Client: The target is a transcriptional regulator from Corynebacterium.

Target sequence: MPFGLRKCYAIPGSLDELRGPFDGMILLPQSIHWAKKGGSTVDLSTPGGRSIAYGAALGEGTLEQVCAIVNRDHLLGDWVAIPKSIRMTALWESRFDELERTLTDQQCAYYASFPNEF

Starting nanobody sequence: QVQLQESGGGLVQAGGSLTLSCAVSGLTVSTYDMGWFRQAPGKEREFVAAISSKVDLLYYTDSVKGRFTISRDNAKNTVFLQMNSLKPEDTAVYYCAAGDRLFTGSRRGIDSVDYWGQGTQVTVSS

Consultant: Every structure and binding outcome discussed here is a computational prediction, not a measurement.

Client: Numbering sequentially along each chain, what does Leu58Glu in the binder's CDR2 do?

Consultant: Predicted binding is improved, making this the best design so far. Either residue rests against target Leu27 and hydrogen bonds with it, backbone to backbone. The pose shifts, however: binder Val55, Asp56 and Leu57 gain contacts with target Ala68, Pro29 and Ile26, respectively, while packing against target Thr41 and Arg19 is lost. The benefit may come from this repositioning.

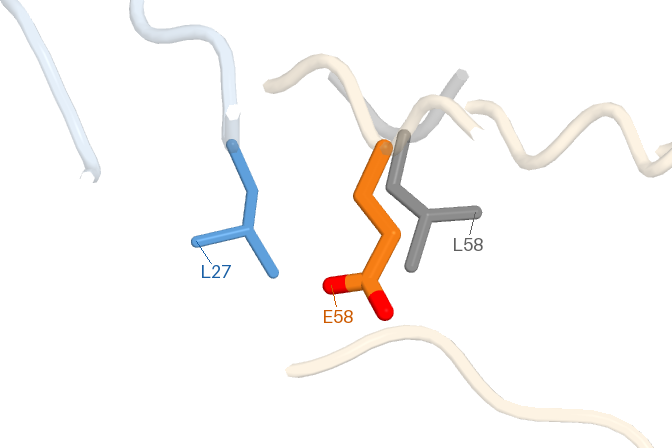
Leu58Glu beside target Leu27, with the old side chain gray, the new one orange and the target's residues blue. Throughout, dashed lines are the polar contacts of just the one model drawn; the text counts only contacts that most of the models share.

Client: Keeping Glu58, what about Gly105Asp in CDR3?

Consultant: Computed binding goes up, and the substitution is carried forward. Glycine only grazes target Arg19, whereas aspartate lies lightly along the target loop from Arg19 to Phe22. A negative charge may suit the arginine's neighborhood, but such faint contacts do not establish the reason.

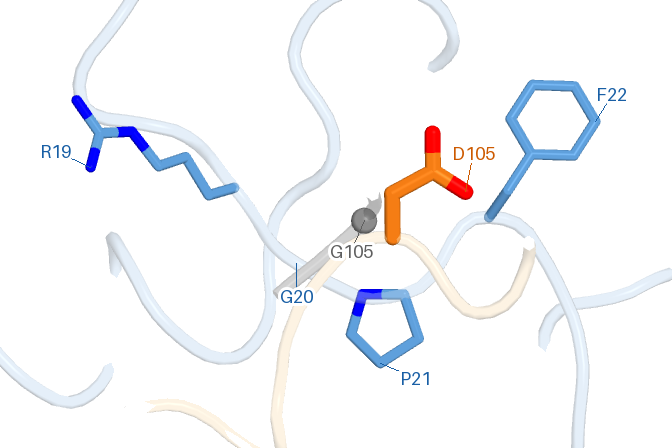
Gly105Asp with target Arg19, Gly20, Pro21 and Phe22.

Client: And Phe103Ile, also in CDR3?

Consultant: Predicted binding is greatly reduced, so this design is set aside. Isoleucine settles against target Pro21, where phenylalanine only brushes target Arg19 and Ala68. But in CDR2, Val55 loses its hydrogen bond to target Gln65 and its contact with target Ala68, and Asp56 leaves target Pro29. Those losses may outweigh the local gain.

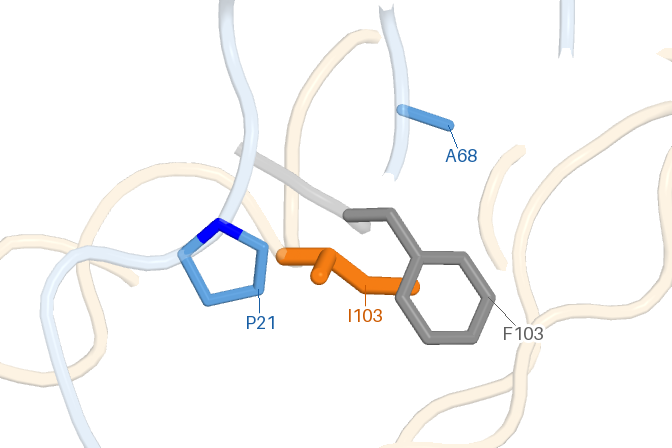
Phe103Ile with target Pro21 and Ala68.

Client: How does Leu57Tyr in CDR2 fare?

Consultant: It is expected to be a much weaker binder. Leucine sits against target Ile26, Pro29 and Ile69, a nonpolar patch well suited to an aliphatic side chain. With tyrosine, the binder cannot be placed reliably. Its larger ring and polar hydroxyl probably fit poorly there.

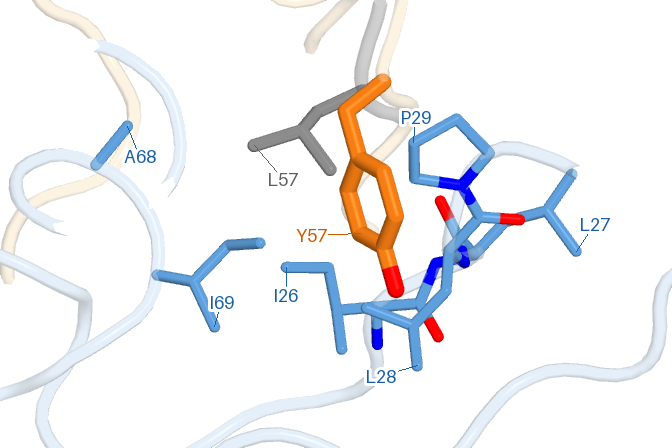
Leu57Tyr laid onto the earlier design's pose, near target Ile26, Pro29, Ala68 and Ile69.

Client: What happens with Phe103Ile/Ser106Asn in CDR3?

Consultant: Predicted binding is much stronger, and this becomes the best design so far. Ile103 again replaces phenylalanine's glancing contacts with packing against target Pro21. Serine at 106 has no consistent partner, but asparagine's longer amide side chain brings hydrogen bonds to the backbone of target Phe22 and Asp23, and to the Asp23 side chain. Binder Thr104 and Asp105 now bond to the backbone of target Arg19, and binder Lys65 forms a salt bridge with target Asp43. Binder Arg101 also moves clear of the like-charged target Arg19.

Since Phe103Ile alone does so poorly, Ser106Asn accounts for the turnaround, plausibly by anchoring CDR3. Whether it needs isoleucine at 103 is unknown.

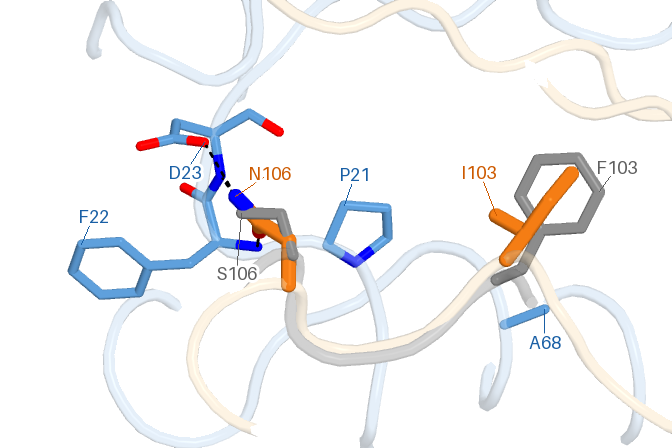
Phe103Ile/Ser106Asn with target Pro21, Phe22, Asp23 and Ala68.

Client: With both retained, what does Asp105Ile do?

Consultant: Computed binding goes down sharply. In the best design so far, Asp105 pairs its backbone with that of target Arg19 and hydrogen bonds to target Asn71. Isoleucine, whose side chain cannot hydrogen bond, keeps neither interaction and merely skims target Arg19 and Pro21. Binder Arg107 gains a salt bridge to target Asp23, but binder Lys65 loses its bridge to target Asp43.

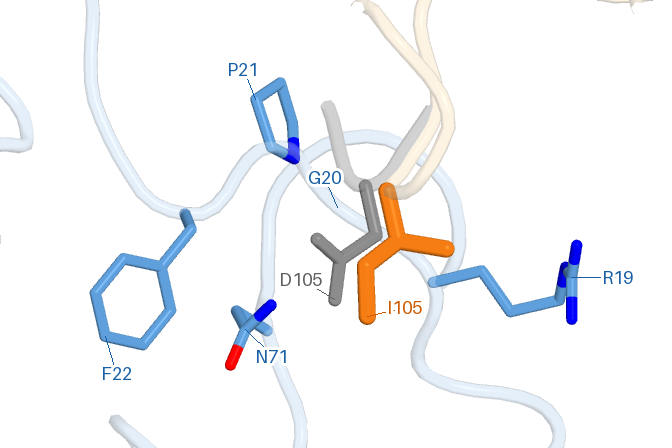
Asp105Ile with target Arg19 through Phe22 and Asn71.

Client: What about Leu57Glu?

Consultant: This is predicted to destabilize the complex severely. Leucine now nestles against target Pro29, Ala68 and Ile69, and with glutamate no dependable binding arrangement emerges. Burying a carboxylate on this patch would likely cost its hydration with little in return.

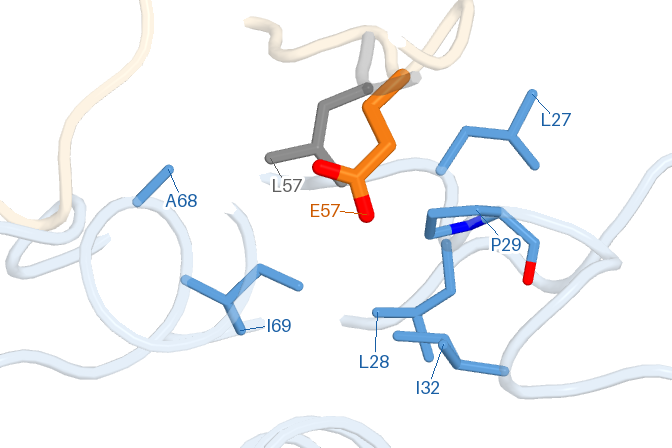
Leu57Glu laid onto the earlier design's pose, near target Pro29, Ile32, Ala68 and Ile69.

Client: And shortening the neighboring side chain with Glu58Asp?

Consultant: Predicted binding is essentially unchanged, and Glu58 stays. Aspartate keeps both the packing and the backbone pairing with target Leu27. That pairing survives with leucine, glutamate or aspartate, which may explain why a shorter acid is tolerated.

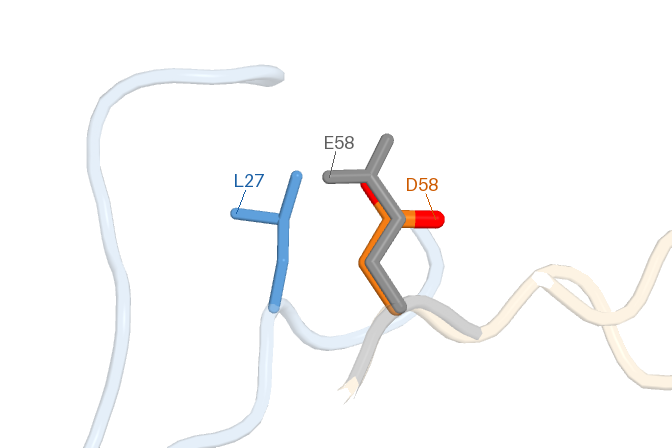
Glu58Asp beside target Leu27.

Client: How does Ile103Val compare?

Consultant: Predicted binding is far weaker. Valine, just one carbon smaller, still contacts target Pro21, so the local contact does not explain it. Elsewhere, binder Val55 loses its bond to target Gln65 and its contact with target Ala68, and binder Asp56 parts from target Pro29. Position 103 seems to influence how CDR2 sits.

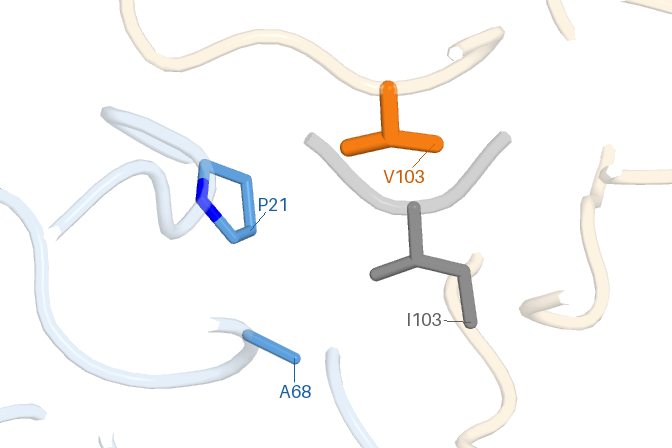
Ile103Val with target Pro21 and Ala68.

Client: What if Asp105Gly restores the starting residue there?

Consultant: Predicted binding is reduced. Glycine preserves the backbone pairing with target Arg19 but gives up the hydrogen bond to target Asn71, and binder Asn106 loses its hold on the backbone of target Phe22 and Asp23. Retaining that pairing may be why glycine costs less than isoleucine.

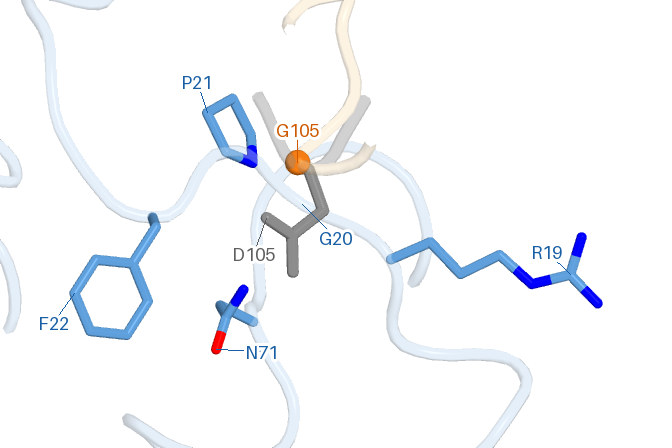
Asp105Gly with target Arg19 through Phe22 and Asn71.

Client: What does Ile103Pro do?

Consultant: Computed binding goes down. Isoleucine's contact with target Pro21 disappears, and proline finds no lasting replacement. Next door, binder Thr104 loses its bond to the backbone of target Arg19, perhaps because proline's ring reshapes the loop. The contacts leave unclear why this costs less than valine.

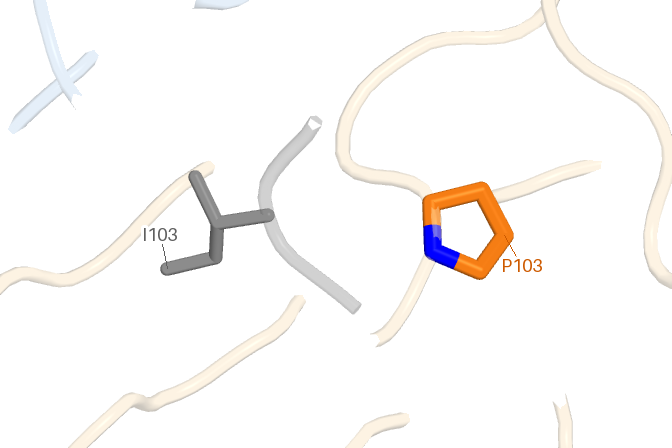
Ile103Pro, with the old binder laid onto the new pose and no target residue close enough to draw.

Client: And Thr104Phe in CDR3?

Consultant: That design is expected to be a weaker binder. Threonine hydrogen bonds to the backbone of target Arg19, whereas phenylalanine has no hydroxyl and only brushes target Arg19 through Pro21. Binder Asn106 also loses its bonds to the target backbone, suggesting that these CDR3 contacts depend on one another.

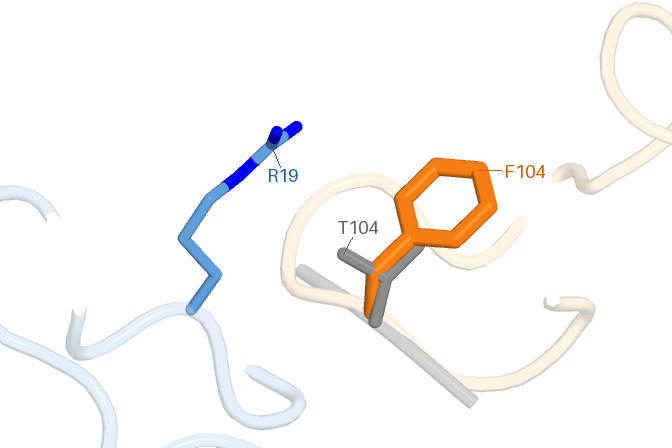
Thr104Phe beside target Arg19.

Client: How does Leu57Tyr fare now that Ile103 and Asn106 are present?

Consultant: Predicted binding is again greatly reduced. Replacing the leucine that lies against target Pro29, Ala68 and Ile69 leaves the binder without a trustworthy placement. The added CDR3 hydrogen bonds apparently cannot compensate for a mismatch on this patch.

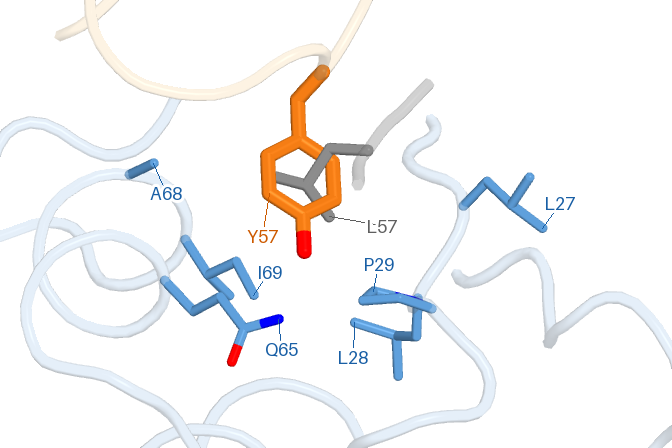
Leu57Tyr near target Pro29, Gln65, Ala68 and Ile69.

Client: What about Arg101Pro in CDR3?

Consultant: It is predicted to destabilize the complex. Arginine hardly reaches target Cys67 and proline has no persistent contact, so little is lost directly. However, binder Tyr59 leaves target Ile26, binder Lys65 loses its salt bridge, and binder Asn106 loses its bond to target Phe22. Proline's restricted backbone may disturb the wider fit.

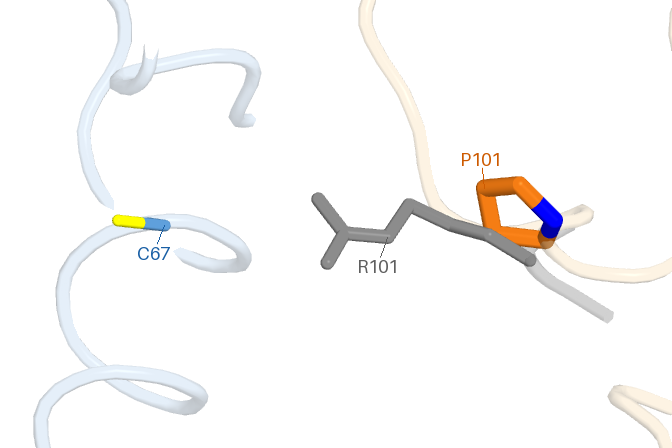
Arg101Pro beside target Cys67.

Client: Back in CDR2, what does Val55Ser do?

Consultant: Computed binding goes down steeply. Valine lies against Glu64, Gln65 and Ala68 on a target helix, with a backbone hydrogen bond to that glutamine. With serine, the binder's position becomes uncertain. A small polar side chain probably cannot supply the nonpolar surface that valine presents to the helix.

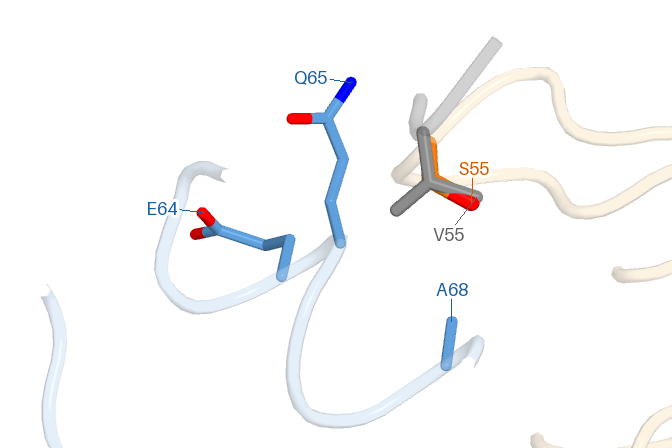
Val55Ser with target Glu64, Gln65 and Ala68.

Client: And Asp56Asn/Tyr59Ala, both in CDR2?

Consultant: Predicted binding is weaker. Asparagine keeps aspartate's contact with target Pro29. Tyrosine spans target Pro21, Asp23, Gly24 and Ile26 and bonds to the Asp23 backbone, while alanine scarcely reaches target Met25 and Ile26. Binder Asp105 and Asn106 lose hydrogen bonds too. Removing the ring is a plausible cause, but the effects of the two substitutions cannot be separated.

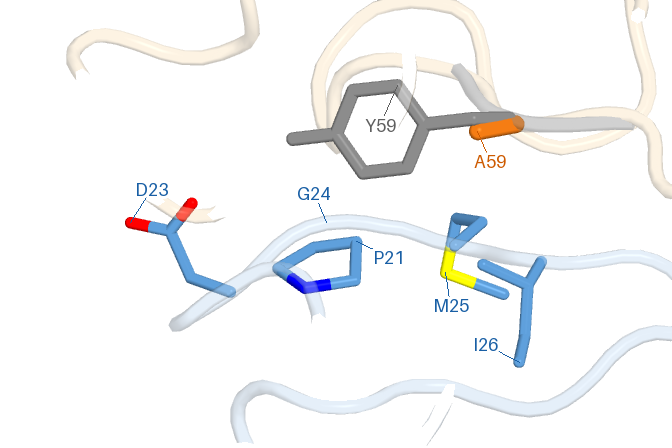
Tyr59Ala with target Pro21 and Asp23 through Ile26.

Client: What happens with Thr104Tyr?

Consultant: Predicted binding is strongly reduced. Tyrosine leans on target Arg19 but does not reproduce threonine's bond to its backbone, presumably because the hydroxyl sits much farther out. Binder Asn106 loses its bond to the backbone of target Asp23, and binder Asp62 its bond to target Ser45.

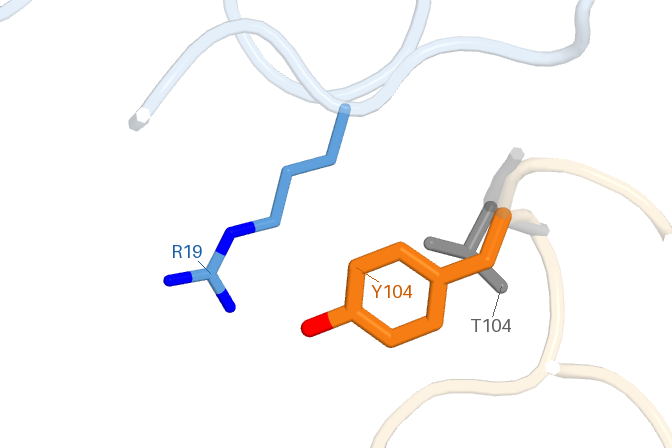
Thr104Tyr beside target Arg19.

Client: How about Val55Ile?

Consultant: It is expected to be a far weaker binder. Isoleucine still meets target Glu64 and Gln65, but loses the contact with Ala68 and the hydrogen bond to Gln65. Binder Asp56 leaves target Pro29, and binder Tyr59 loses its bond to target Asp23. The extra carbon may push CDR2 out of place.

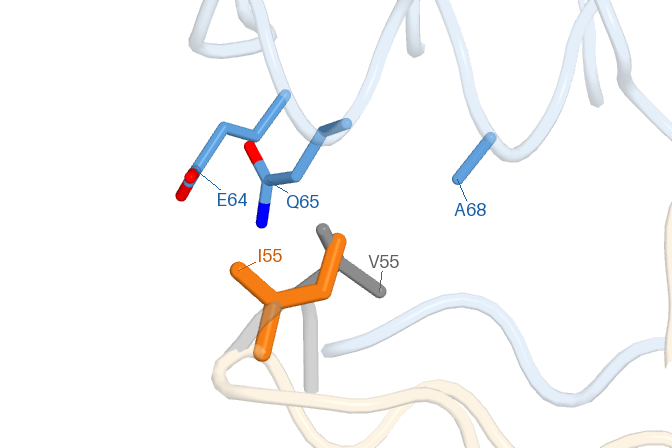
Val55Ile with target Glu64, Gln65 and Ala68.

Client: Which design is best overall?

Consultant: The one carrying Leu58Glu/Phe103Ile/Gly105Asp/Ser106Asn. Its predicted binding is much stronger than the starting design's, and its interface is modelled with confidence.

Final sequence: QVQLQESGGGLVQAGGSLTLSCAVSGLTVSTYDMGWFRQAPGKEREFVAAISSKVDLEYYTDSVKGRFTISRDNAKNTVFLQMNSLKPEDTAVYYCAAGDRLITDNRRGIDSVDYWGQGTQVTVSS

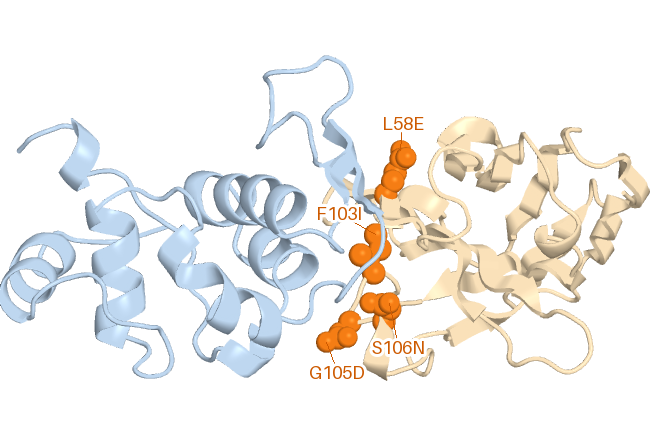
The whole final complex, with the target pale blue, the binder pale orange and the side chains that differ from the start as orange spheres.

Client: So what does this target want from a binder?

Consultant: In CDR2, the predictions favor closely fitted aliphatic side chains: Val55 against the target helix, and Leu57 on the patch formed by target Pro29, Ala68 and Ile69. Binder positions 58 and 60 pair their backbones with the target strand at Leu27 and Met25, and either acidic residue serves at 58. Binder Tyr59 covers the adjoining surface, though its contribution is not isolated.

In CDR3, they favor polar residues that hydrogen bond along the target loop from Arg19 to Asp23: Thr104, Asp105, which also reaches target Asn71, and especially Asn106. With that asparagine present, isoleucine at 103 lies against target Pro21 and is preferred to valine or proline.

The predictions argue against serine or isoleucine at binder position 55, tyrosine or glutamate at 57, proline at 101, aromatic rings at 104, and isoleucine or glycine at 105. Even a one-carbon change can disturb contacts in another loop, so they favor designs that keep CDR2 and CDR3 seated together.